Q: The target is a bacterial nucleotidyltransferase domain-containing protein.

Target sequence: MDNIPDSVREVINNYLKSLEAHHIRIRKMVLFGSYVAGKADEWSDIDVALVSDDFEGDWFKDRNRIRRLTLATDNRLSPVPYRPESLLAPDPFFKNILETGIAI

Starting antibody Fv, numbered sequentially along each chain: VH: QVQLQQSGAEVKKPGSSVKVSCKASGGSFSSYGISWVRQAPGQGLEWMGGIINSLGTTNYAQKFQGRVTITADESTSTAYMELSSLRSEDTAVYYCAQLNLKTLSLEYWGKGTLVTVSS VL: SYVLTQPPSASGTPGQRVAISCSGSNSNDEILFAHWYQQLPGAAPKLLIYSDNKRASGVPDRFSGSNSGTSASLAISRLQSEDEADYYCAAVDFISSTLVFGGGTKVTVL

A: All structures and outcomes here are computed predictions, untested by experiment.

Q: What does light F94D, in CDR-L3, do?

A: It is predicted to weaken binding greatly. The phenylalanine rests against target K28 and L98, whereas the aspartate variant has no reliable bound arrangement. An acid could in principle pair with the lysine, but this spot probably needs a ring to cover the leucine and the lysine's hydrocarbon stem.

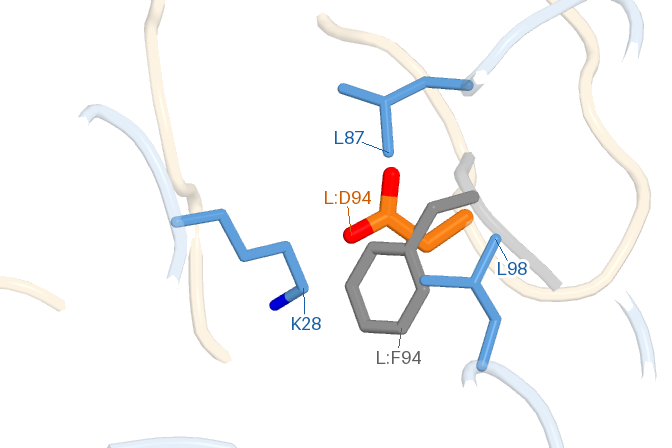
Light F94D is overlaid on the baseline pose beside target K28, L87 and L98, with the old side chain gray, the new one orange and target residues blue. Dashes in these pictures mark polar contacts in a single prediction; the discussion ignores those that don't recur across predictions.

Q: What about its neighbor, light I95W?

A: This is predicted to destabilize the complex severely. The isoleucine only grazes target L98 and E99, and tryptophan leaves the antibody's placement uncertain. The bulky indole may not fit at this edge.

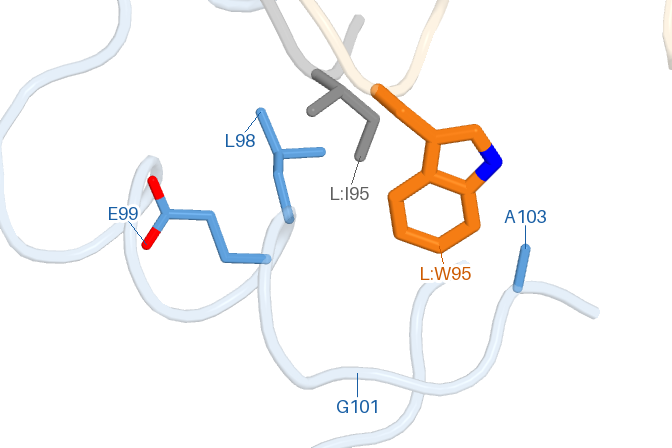
Light I95W is shown with target L98, E99, G101 and A103.

Q: How do heavy K102Y and L104M fare together in CDR-H3?

A: The pair is predicted to weaken binding sharply. In the baseline, heavy K102 lies against target D53 and heavy L104 against target P84; the variant's contacts cannot be trusted. Losing a positive charge beside an acid could matter, as could trading leucine for a more flexible chain, but the effects cannot be separated.

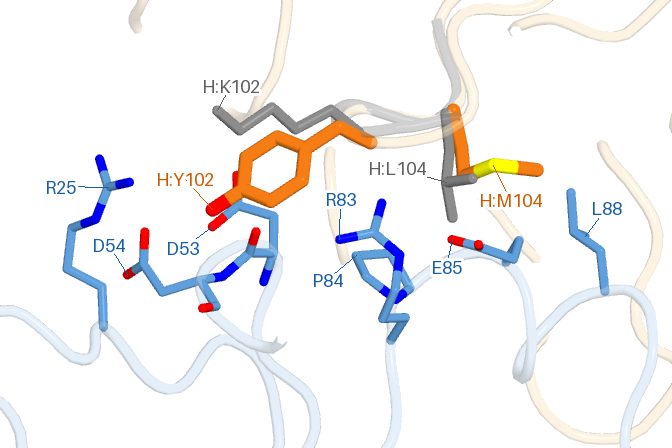
Heavy K102Y and L104M are overlaid on the baseline pose with target R25, D53, D54, R83, P84, E85 and L88.

Q: And light S97V, in CDR-L3?

A: Valine is predicted to destabilize the complex greatly. The serine hydrogen-bonds to the backbone of target L87 and nestles against target L88 and P90. No dependable pose emerges with valine, whose branched, nonpolar side chain may sit poorly so close to the target's backbone.

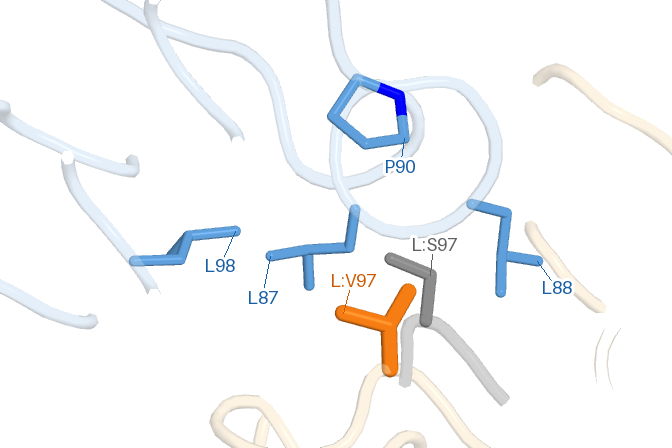
Light S97V appears with target L87, L88, P90 and L98.

Q: What happens with heavy L101Q plus L104F, in CDR-H3?

A: Together they are predicted to weaken binding by a wide margin. Heavy L101 skims target R83, P84 and E85, while heavy L104 leans on P84. The variant cannot be placed with confidence, and the cause could be glutamine's polarity, phenylalanine's bulk or both.

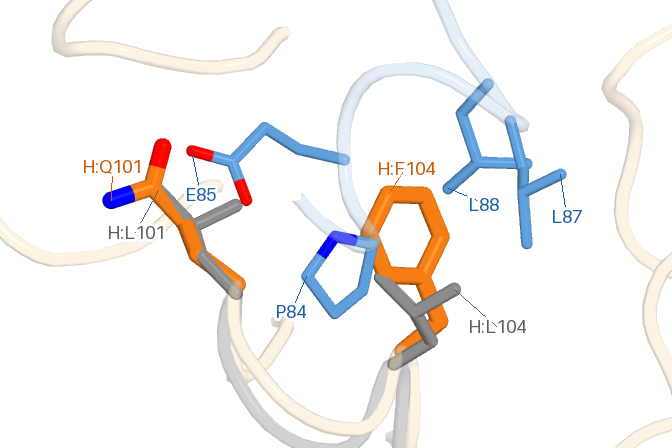
Heavy L101Q and L104F are overlaid on the baseline pose with target P84, E85, L87 and L88.

Q: What does heavy L99F do in the same loop?

A: It is predicted to destabilize the complex severely. The leucine makes only glancing contact with target L88, and the phenylalanine variant has no convincing docked position. Both side chains are hydrophobic, so size or shape is the likelier problem.

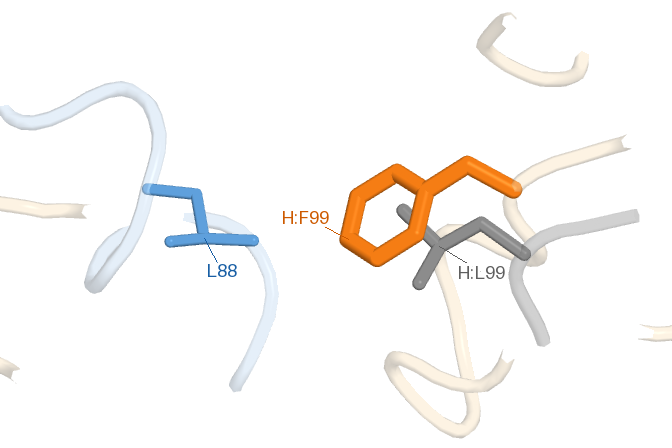
Heavy L99F is shown beside target L88.

Q: How about light S97G?

A: Glycine is predicted to weaken binding greatly, so the starting design remains the baseline. Serine's contacts with target L87, L88 and P90 give way to an uncertain interface. Glycine removes the side chain and may loosen the loop; taken with valine, this suggests that a small polar residue suits the position.

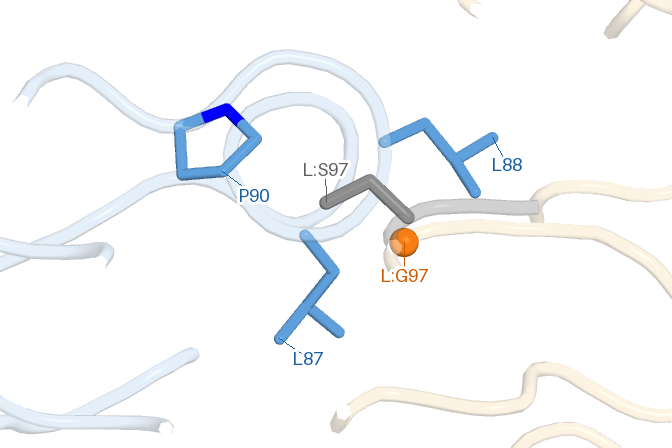
Light S97G appears with target L87, L88 and P90.

Q: What comes of heavy L55K, in CDR-H2?

A: This change is predicted to strengthen binding, and it joins the baseline. Neither leucine nor lysine keeps a consistent contact with the target. Elsewhere, heavy L104 and light V92 now settle against target L88, and light F94 reaches target A103. The effect may be indirect, since contacts at the changed position do not explain it.

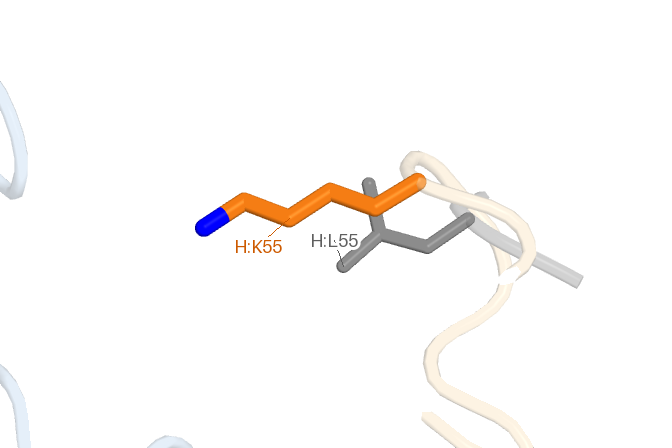
Heavy L55K is shown with no target residue near enough to draw.

Q: And light F33Y, in CDR-L1?

A: Tyrosine is predicted to stabilize the complex and is carried forward with heavy L55K. Like phenylalanine, it lies against target R27 and L87. Meanwhile, light S97 loses its hydrogen bond to the target L87 backbone and its contact with target L88, so neither seems indispensable. A hydroxyl may suit the arginine's polar surroundings, but the contacts do not clearly account for the gain.

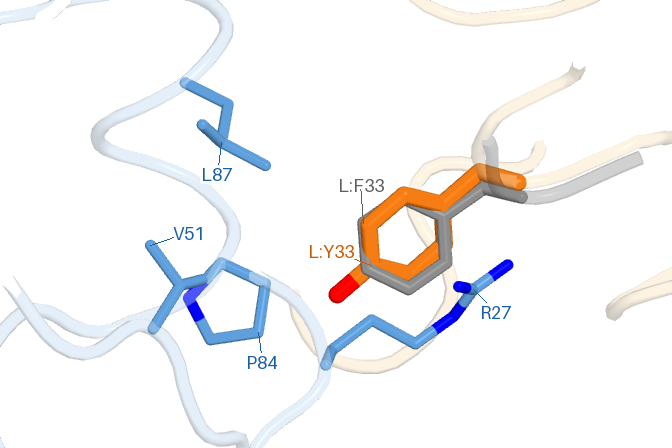
Light F33Y is shown with target R27, V51, P84 and L87.

Q: What does light F94D do on this baseline?

A: Again it is predicted to weaken binding greatly. The ring now covers target A103 as well as K28 and L98, and aspartate yields no credible pose. The same result in both backgrounds supports a need for nonpolar cover here.

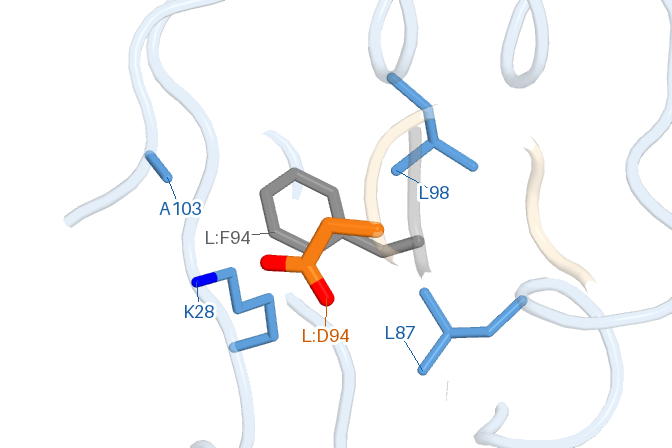
Light F94D is overlaid on the baseline pose with target K28, L87, L98 and A103.

Q: How does heavy L104V fare with light V92G, in CDR-L3?

A: The combination is predicted to destabilize the complex severely. Heavy L104 spans target P84, E85, L87 and L88, and light V92 also meets L88. The variant's interface is unresolved. Trimming both side chains may leave a hollow around that target leucine, though neither change can be blamed individually.

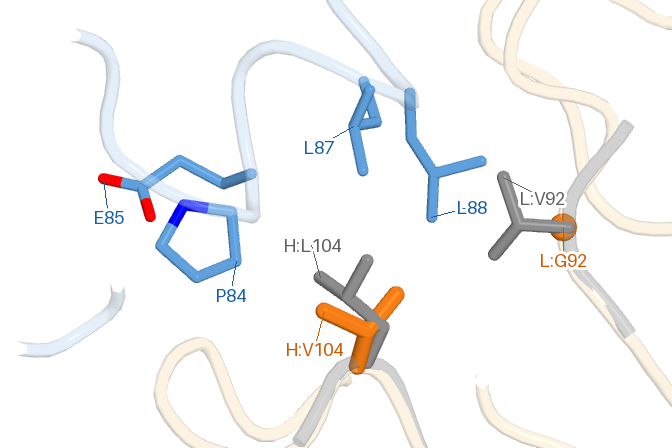
Heavy L104V and light V92G are overlaid on the baseline pose with target P84, E85, L87 and L88.

Q: What about heavy K102Y with light T98L, in CDR-L3?

A: This variant is predicted to weaken binding sharply. The lysine sits against target D53 and the threonine brushes target L88, but their replacements cannot be located reliably. Heavy K102Y now figures in two poor variants, which casts suspicion on it without isolating its effect.

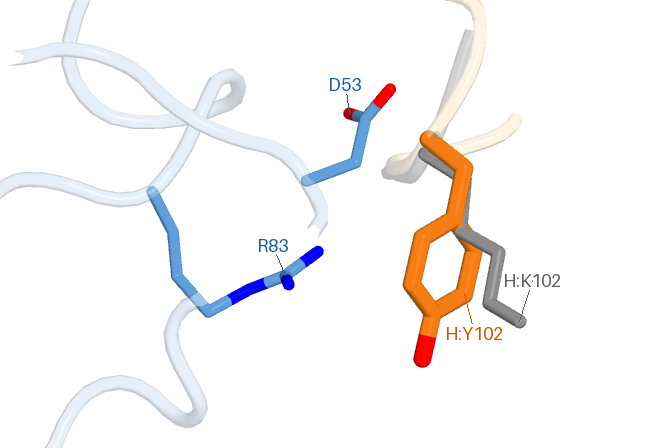
Heavy K102Y appears with target D53 and R83.

Q: What is the effect of heavy L99I?

A: It is predicted to destabilize the complex greatly. In this baseline the leucine fits against target L88, while isoleucine gives no trustworthy arrangement. Isoleucine is the same size but branches nearer the backbone. Alongside the phenylalanine result, that suggests leucine's particular shape matters.

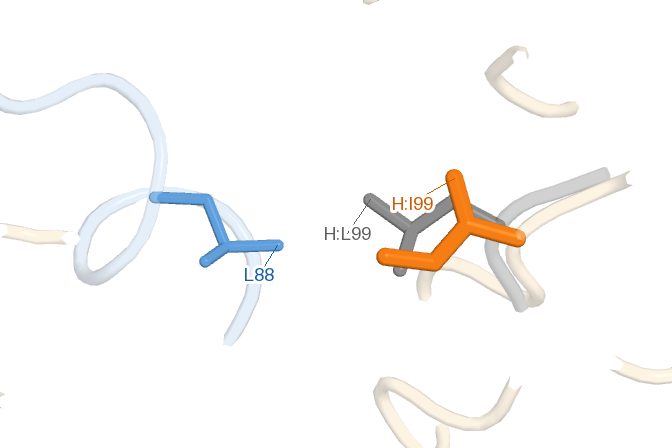
Heavy L99I is shown beside target L88.

Q: And light Y33Q?

A: Glutamine is predicted to weaken binding drastically. Tyrosine lies against target R27 and L87, and without it the binding mode is uncertain. Since phenylalanine also makes those contacts, the aromatic ring is probably what counts most, and polarity alone seems no substitute.

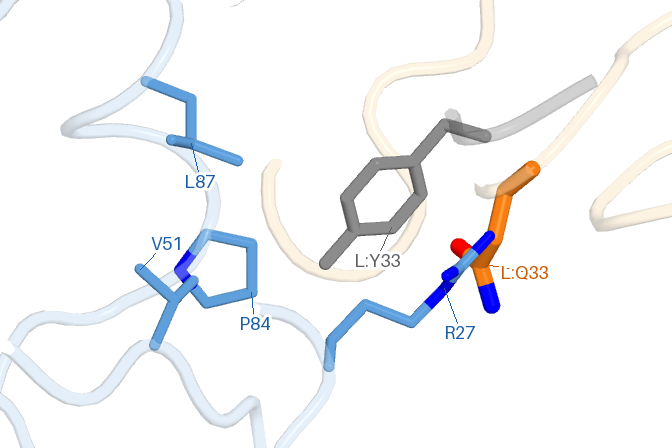
Light Y33Q is overlaid on the baseline pose with target R27, V51, P84 and L87.

Q: What happens with heavy K102H and light I95K?

A: They are predicted to strengthen binding, and both enter the baseline. Histidine keeps the old lysine's contact with target D53 and adds a hydrogen bond to it. Light K95 grazes target L98 and E99, as isoleucine did, and also G101. Elsewhere, heavy L101 gains a backbone hydrogen bond with target R83, while light D52 loses a salt bridge to target R27. The new hydrogen bonds may outweigh that loss, but neither change can take sole credit.

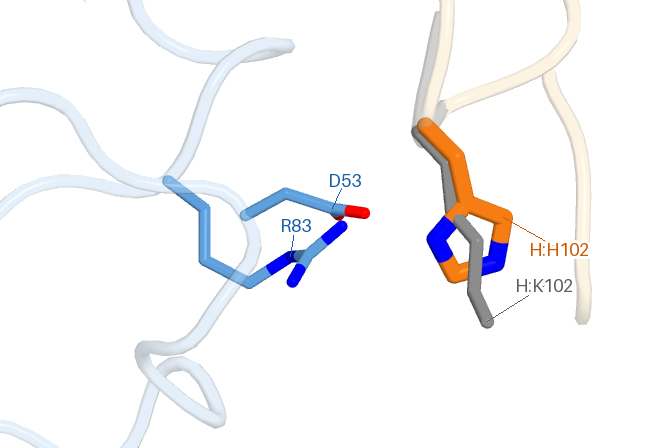
Heavy K102H is shown with target D53 and R83.

Q: How do light V92M and S96Y fare in CDR-L3?

A: The pair is predicted to destabilize the complex severely. The valine abuts target L88 and the serine just reaches target K95; the variant has no well-defined pose. Both replacements are larger, so crowding at either site is plausible.

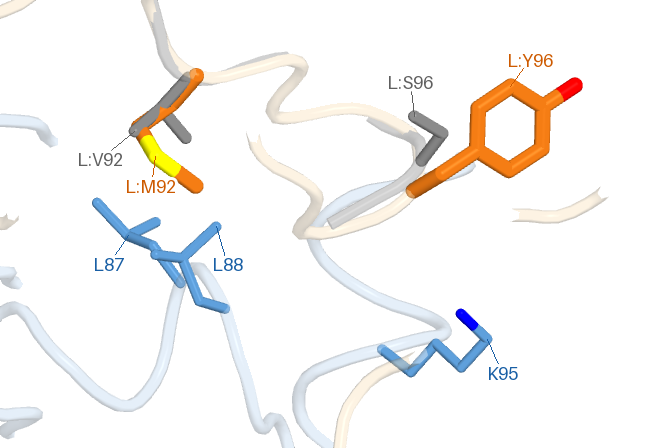
Light V92M and S96Y are overlaid on the baseline pose with target L87, L88 and K95.

Q: What about heavy H102K with light Y33F, restoring the starting residues there?

A: Reverting them is predicted to weaken binding, so the baseline stands. Lysine still touches target D53 but lacks the hydrogen bond, and phenylalanine keeps target R27 but loses L87. The backbone hydrogen bond between heavy L101 and target R83 also disappears. This fits the earlier gain from tyrosine alone, though histidine's share remains unknown.

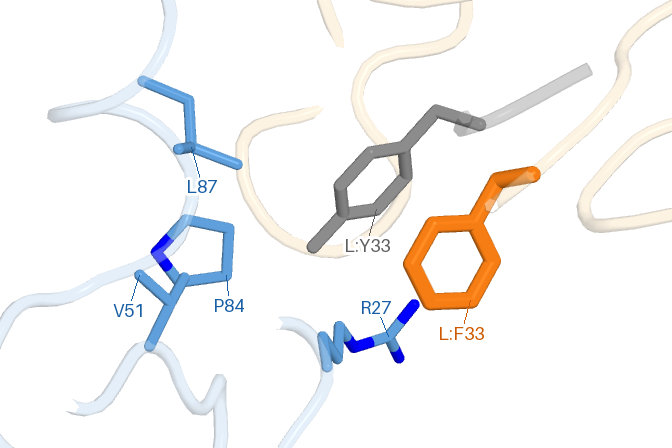
Light Y33F appears with target R27, V51, P84 and L87.

Q: And heavy L104F by itself?

A: It is predicted to destabilize the complex greatly. Leucine fits against target P84, E85 and L88, whereas phenylalanine leaves the docking in doubt, perhaps because its rigid ring is too large. This change might also suffice to explain its earlier result with heavy L101Q, although the baseline differs.

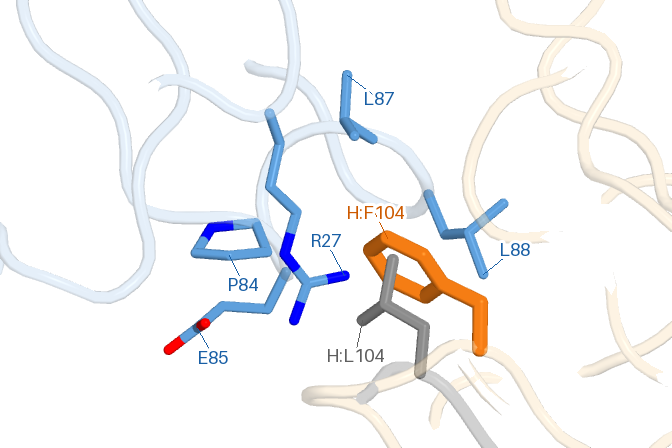
Heavy L104F is shown with target R27, P84, E85, L87 and L88.

Q: Which design comes out best overall?

A: The one carrying heavy L55K and K102H with light F33Y and I95K. Together these changes are predicted to strengthen binding greatly over the start, and the interface is modelled with confidence.

Its sequence: VH: QVQLQQSGAEVKKPGSSVKVSCKASGGSFSSYGISWVRQAPGQGLEWMGGIINSKGTTNYAQKFQGRVTITADESTSTAYMELSSLRSEDTAVYYCAQLNLHTLSLEYWGKGTLVTVSS VL: SYVLTQPPSASGTPGQRVAISCSGSNSNDEILYAHWYQQLPGAAPKLLIYSDNKRASGVPDRFSGSNSGTSASLAISRLQSEDEADYYCAAVDFKSSTLVFGGGTKVTVL

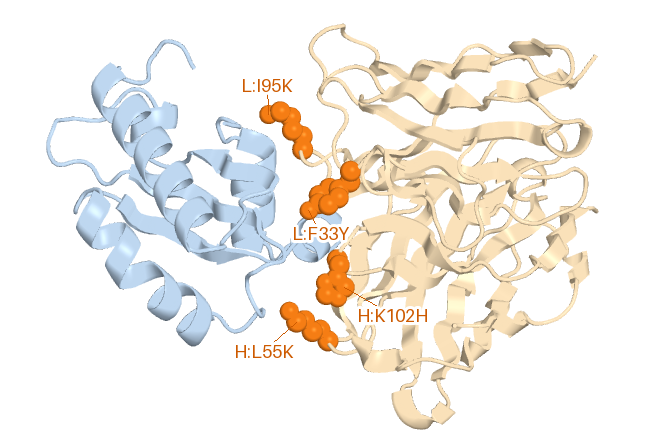
The whole final complex has the target in pale blue, the binder in pale orange and the side chains that differ from the start as orange spheres.

Q: What does this target want from a binder?

A: The predictions favor closely fitted aliphatic side chains around target L88, supplied by heavy L99, heavy L104 and light V92. Heavy N59 hydrogen-bonds to that leucine's backbone, and heavy I52 covers nearby target E85 and A89. Aromatic rings are favored at light Y33, against target R27 and L87, and at light F94, against target K28, L98 and A103.

Polar contacts complete the modelled interface: heavy H102 hydrogen-bonds to target D53, heavy L101 makes a backbone hydrogen bond with target R83, and light E30 forms a salt bridge with target K28. Small, polar light S97 suits the spot by target P90. Heavy K55 is favored despite lacking a steady contact, while heavy H102 and light K95 are supported as a pair.

The predictions argue against replacing either ring with a nonaromatic polar residue, reshaping heavy L99 or L104, putting tryptophan at light position 95, or exchanging light S97 for valine or glycine. Around target L88, shape appears to matter more than added hydrophobic bulk.